# Fitting a helical minibinder to a uracil-DNA glycosylase-like domain

The surface this binder covers is a stretch of loops, with charged and hydrophobic side chains, bordered by helices. It belongs to a uracil-DNA glycosylase-like domain-containing protein from Sphingomonadales, and the binder lays two helices across it.

Target sequence: MNKFDDVVSSMPDKILDRSGSIFYSAPPAFEGQRDVYILGLNPGGDPLAQRENTIRKHYEEWAKRTDPYSSYVDEIWEGSVPGAHGMQPRIRHLANHLGIDLRLTPSSNVVFVRSATEAKLESEKERLLDACWPVHQAVIDKLGTRAIICLGKTAGRWVRERLGAHDETHTFQETNARGWRSASHRSSAGVVVCTLTHPGRVDWTNPDADPSPMVLRALAKE

Starting binder: SREQLEALARRLAFLQAANEVVSKEQQRVSLQRYQTSKRSESPSASDGERRRAAAEDARLRAEAQALQRIMTEVVRAQRRVRRRMYALEAS

All structures and binding effects here are computed predictions, and none comes from an experiment. Each round alters the binder and compares it with the parent sequence, meaning the best design so far.

## Around the target's Arg103, Asp101 and Gly99

How is binding affected by Gln26Tyr, which replaces a first-helix glutamine that only grazes the target's Arg103? Very negatively, the prediction says. No reliable bound arrangement emerges, so the variant has no contacts to inspect. A rigid aromatic ring may fit poorly here, but the glutamine's faint contact does not explain so large a drop.

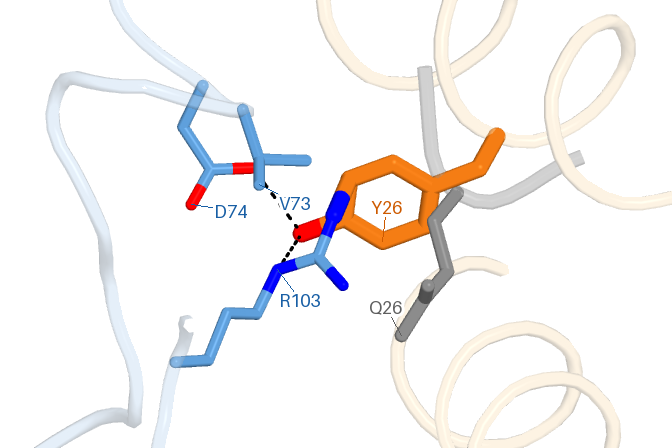
Gln26Tyr near the target's Val73, Asp74 and Arg103, with the old side chain gray, the new one orange and target residues blue. Each close-up shows one of several predicted models, with close polar atoms joined by dashes; the text counts only contacts that most of the models share.

On the second helix, Met71 brushes the target's Asp101. With Met71Leu, would the binder hold on more firmly? No, it is predicted to hold less firmly. Leucine packs against Asp101, but the binder's Ser23 loses its hydrogen bond to the target's Arg92. The branched side chain may shift how the helices sit, so a local gain could carry a distant cost.

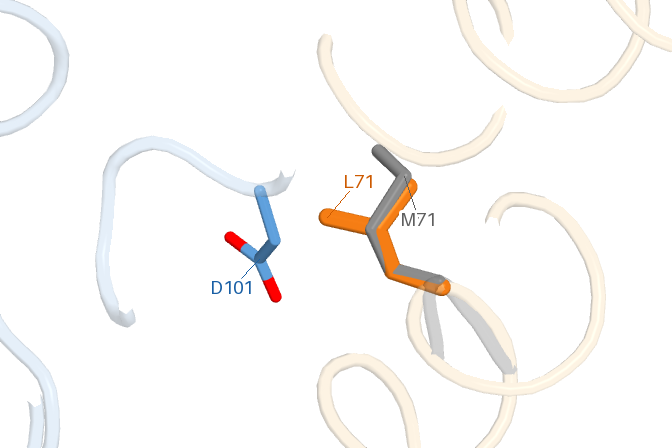
Met71Leu beside the target's Asp101.

Which way does binding move with Glu20Arg + Val75Glu + Arg79Glu? Glu20 lies at the fringe of the target's Arg92 and Asn96, Val75 rests on its Gly99 and Asp101, and Arg79 hydrogen-bonds to the Gly99 backbone. Predicted binding moves steeply downward, and the model cannot place the binder with confidence. Like charges may be repelling, since acids arrive near Asp101 and an arginine near Arg92, though no change is tested separately.

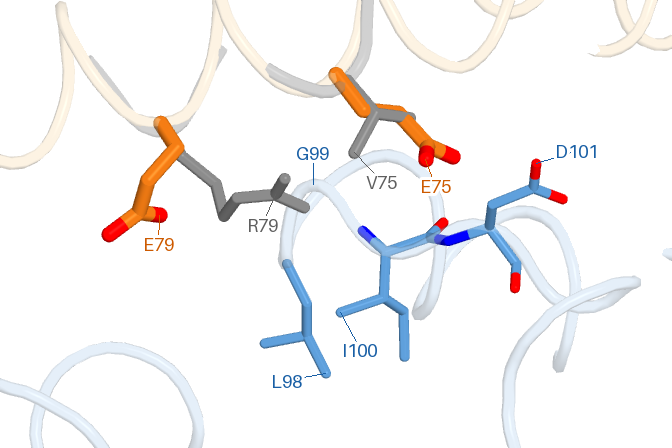
Val75Glu and Arg79Glu laid onto the parent's pose, near the target's Leu98, Gly99, Ile100 and Asp101.

Would Arg79Gln, replacing that partner of the target's Gly99 backbone, make the binder better? Probably not; predicted binding looks unchanged. Glutamine forms the same backbone hydrogen bond, which suggests that a neutral donor serves as well as a charged one. The starting design remains the parent sequence.

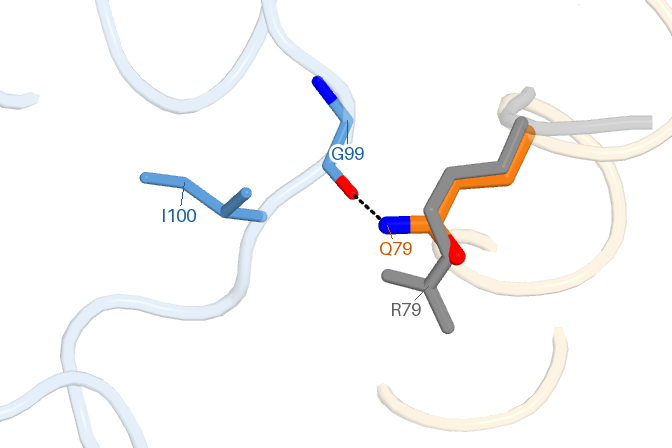
Arg79Gln beside the target's Gly99 and Ile100.

## Along the binder's first helix

Gln16 packs on the target's Asn96 and shares a backbone hydrogen bond with it. If Gln16Arg were the only difference, would binding remain the same? No, it is predicted to increase. Arginine keeps those contacts, packs against the target's His97 and hydrogen-bonds to the His97 backbone. Its longer reach and donor-rich tip probably bring this extra residue into range. The change enters the parent sequence.

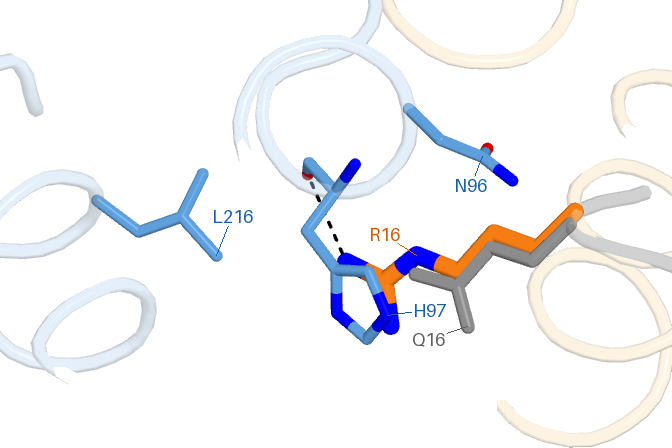
Gln16Arg with the target's Asn96, His97 and Leu216.

What does Ser23Asp + Gln26Asp + Arg33Ala do to binding? In the current parent sequence, Ser23 hydrogen-bonds to the target's Arg92, Gln26 packs on and hydrogen-bonds to its Arg103, and Arg33 forms a salt bridge with its Asp67. The predicted effect is strongly negative, with no dependable pose. Acids facing arginines sound attractive, but aspartate is short and a poor helix former, and alanine cannot keep the salt bridge. Any of these could contribute.

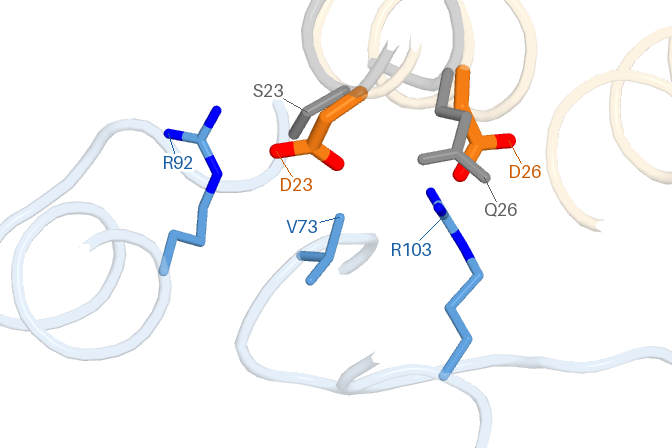
Ser23Asp and Gln26Asp laid onto the parent's pose, near the target's Val73, Arg92 and Arg103.

Would the grip be firmer with Arg16Ala, which trims the side chain lying over the target's Asn96 and His97? No, the model expects a weaker one. The backbone hydrogen bond to Asn96 survives, but the packing and the bond to His97 vanish. New packing of the binder's Ser30 on the target's Asp74 does not make up for them. This supports the idea that the arginine side chain itself contributes.

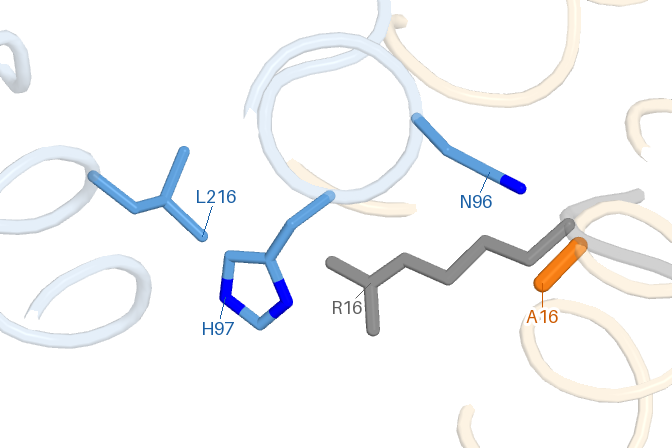
Arg16Ala with the target's Asn96, His97 and Leu216.

## From the target's Gly99 loop to Leu216 and Ala220

Now that the parent sequence carries Arg16, in which direction does Arg79Gln move binding? Arg79 still hydrogen-bonds to the target's Gly99 backbone. The prediction shows no real movement. Glutamine bonds to the backbone of both Leu98 and Gly99, so an added hydrogen bond need not bring a gain, perhaps because exposed backbone is already well served by water. Arg79 stays.

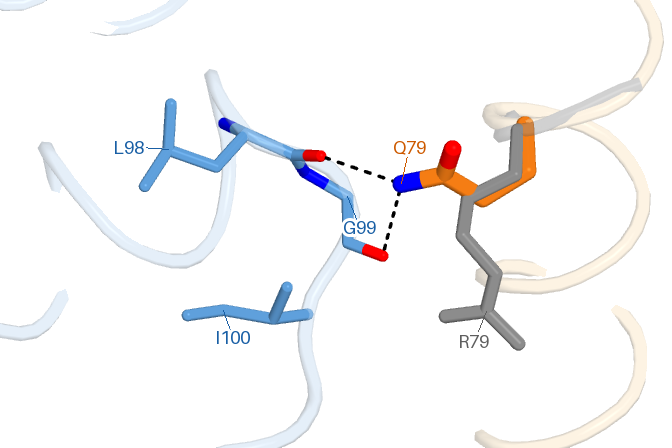
Arg79Gln with the target's Leu98, Gly99 and Ile100.

Val75 sits against the target's Gly99, Ile100 and Asp101. Would Val75Leu improve the binder? Probably not; it looks worse in the prediction. Leucine touches the same residues, while the binder's Gln68 stops packing on the target's Pro68, and its Gln78 on Gly99. The larger side chain may prop the helix away from the loop.

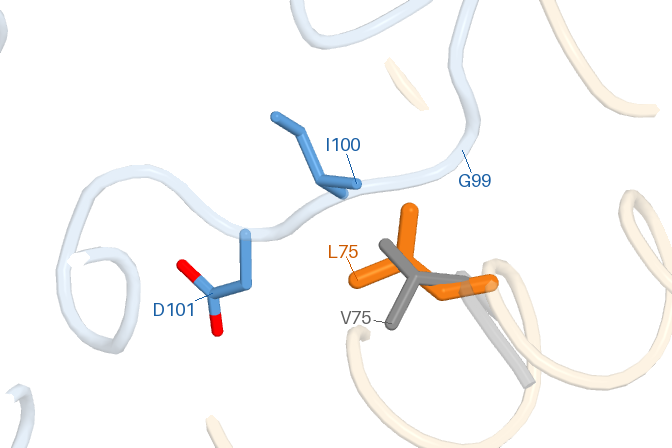
Val75Leu against the target's Gly99, Ile100 and Asp101.

Would binding stay the same with Arg16Gln + Arg82Ile + Tyr86Leu? Arg16 engages the target's Asn96 and His97, Arg82 packs on its Leu216, and Tyr86 packs on its Ala220 while hydrogen-bonding to the Leu216 backbone. Yes, predicted binding is about the same. The His97 contacts and the tyrosine's hydrogen bond go, but Ile82 reaches the target's Leu98 as well as Leu216, Leu86 still meets Ala220, and Arg79 now packs on Gly99. Better hydrophobic packing may offset giving up Arg16. The parent sequence is kept.

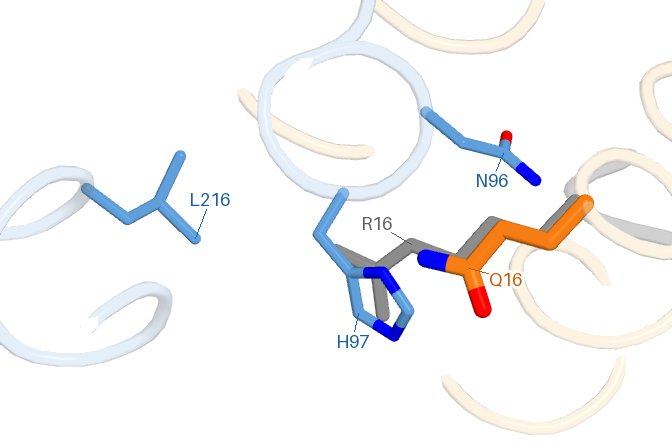
Arg16Gln with the target's Asn96, His97 and Leu216.

How does binding respond to Glu20Met + Arg82Lys + Tyr86Leu? Glu20 only skims the target's Asn96, while Arg82 and Tyr86 lie on its Leu216 and Ala220. Negatively, according to the model. Met20 remains peripheral, Lys82 packs on Leu216 and hydrogen-bonds to the target's Leu98 backbone, and Leu86 keeps only the Ala220 packing. The binder's Gln27 gains packing on the target's Arg92, while its Gln26 loses the bond to Arg103. Lysine may suit the leucine patch less than isoleucine does, but the contacts do not single out a cause.

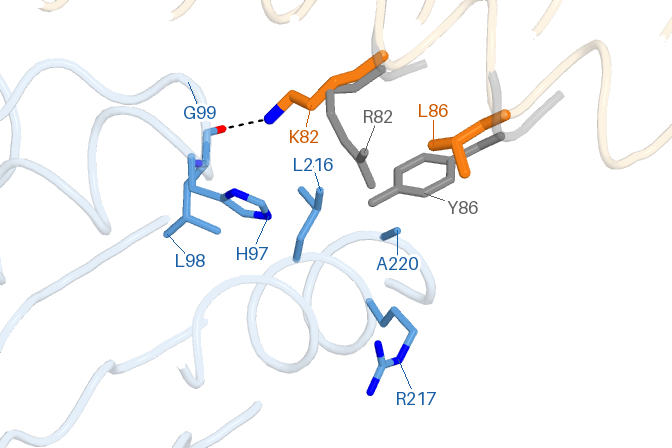
Arg82Lys and Tyr86Leu near the target's His97, Leu98, Gly99, Leu216, Arg217 and Ala220.

## Around the target's Arg92 and Asn96

Ser23 and Gln27 hydrogen-bond to the target's Arg92, Gln27 also bonds to its Pro82 backbone, and Arg82 leans on its Leu216. Would Ser23Thr + Gln27Met + Arg82Phe give a firmer hold? Yes, a firmer one is predicted. Thr23 hardly reaches Arg92, Met27 packs on the target's Gly83 and Arg92, and Phe82 covers Leu98 and Leu216. The binder's Ser30 gains packing on Asp74, and its Gln26 loses the bond to Arg103. Burying nonpolar surface plausibly outweighs the lost hydrogen bonds, though the credit belongs to the set. All three changes join the parent sequence.

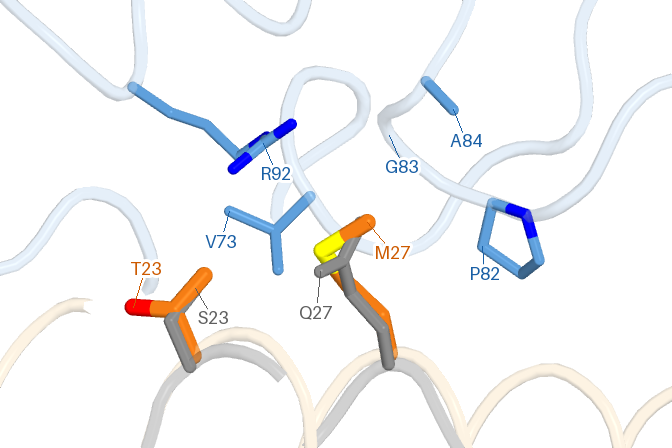
Gln27Met and Ser23Thr near the target's Val73, Pro82, Gly83, Ala84 and Arg92.

Where does Asn19Val + Gln68Tyr + Gln78Glu take binding? Asn19 packs on the target's Asn96, and Gln68 packs on its Pro68 and hydrogen-bonds to Asp101. Gln78 packs on the target's Gly99 and bonds to the side chain and backbone of Asn96. Predicted binding falls sharply, and the binder adopts a different pose. Tyr68 lands on the target's Asp203 and Asn206, Val19 grazes its Ala84, and Glu78 has no lasting partner. Glutamate lacks glutamine's amide donor, which may help unseat the binder.

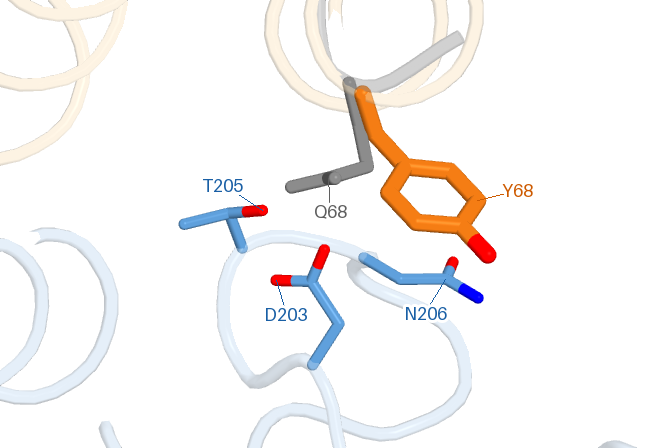
Gln68Tyr near the target's Asp203, Thr205 and Asn206, with the old binder laid onto the new pose.

Would Arg33Tyr + Gln78Glu + Phe82Met make a better binder? These replace the salt bridge partner of the target's Asp67, the glutamine bonded to its Asn96, and the ring on its Leu98 and Leu216. Probably not; the prediction is far worse and yields no trustworthy placement. Disturbing well-separated attachment points together may be too much. Gln78Glu is shared with the previous round, which makes it a suspect without isolating it.

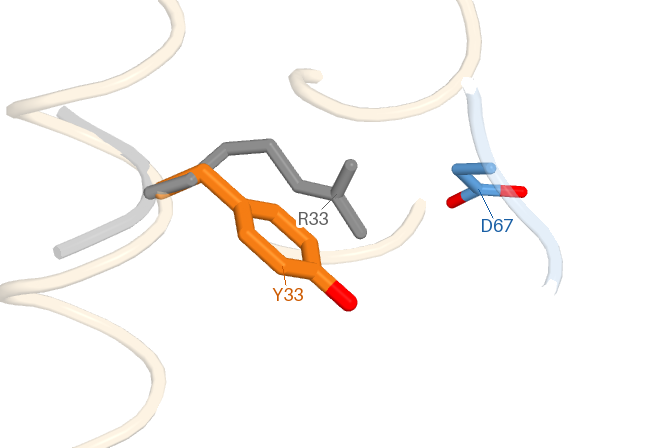
Arg33Tyr laid onto the parent's pose, beside the target's Asp67.

If Asn19Thr + Val75Phe + Gln78Met were the only difference, would binding hold steady? Asn19 and Gln78 both meet the target's Asn96, and Val75 lies on its Gly99 to Asp101 stretch. No, a large decrease is predicted. Phe75 keeps valine's partners, but Thr19 scarcely meets Asn96 and Met78 retains only Gly99. The binder's Arg16 also leaves Asn96, while gaining a hydrogen bond to His97. Releasing Asn96 is a likely cause, and bulk at position 75 may add to it.

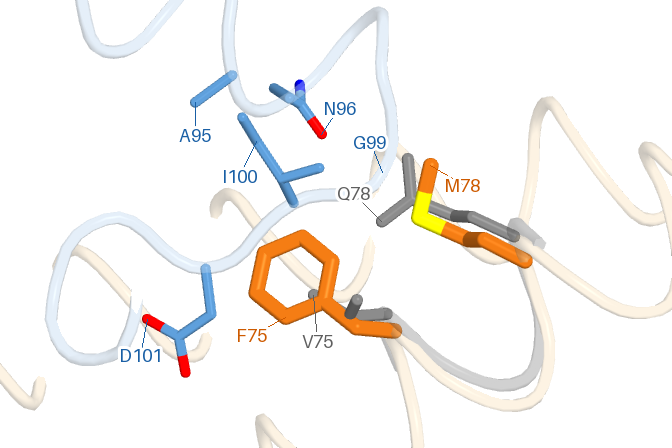
Val75Phe and Gln78Met near the target's Ala95, Asn96, Gly99, Ile100 and Asp101.

## What this target wants

The best design carries Gln16Arg + Ser23Thr + Gln27Met + Arg82Phe. It is predicted to bind better than the start, with a confidently modelled interface.

Final binder: SREQLEALARRLAFLRAANEVVTKEQMRVSLQRYQTSKRSESPSASDGERRRAAAEDARLRAEAQALQRIMTEVVRAQRRVFRRMYALEAS

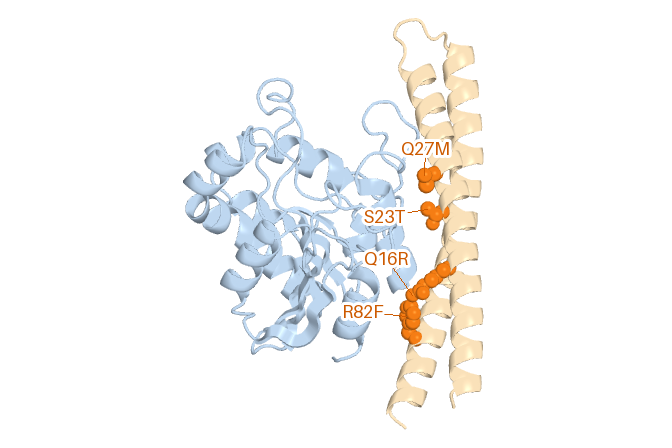
The final complex, with the target pale blue, the binder pale orange and the side chains that differ from the start as orange spheres.

The predictions favor a polar grip on the target's Asn96, from the binder's Arg16, Asn19 and Gln78, with the long arginine also reaching His97. Nearby they favor compact valine at binder position 75, and accept either arginine or glutamine at 79 as a donor to the Gly99 backbone. Hydrophobic side chains appear to suit position 82, over the target's Leu98 and Leu216, and position 27, over its Gly83 and Arg92, although that evidence comes from combined changes.

The rest of the modelled interface includes the binder's Arg33 and Arg61 paired with the target's Asp67, Gln68 bonded to Asp101 and Ser30 bonded to Asp74. The binder's Leu31, Tyr34 and Tyr86 pack on Pro82, Ile76 and Ala220, respectively.

The predictions disfavor tyrosine at binder position 26, leucine at 71 or 75, and alanine at 16. Less directly, they warn against adding acids near the target's Asp101 and against replacing Gln78 or Arg33, since every combination that does so fares far worse.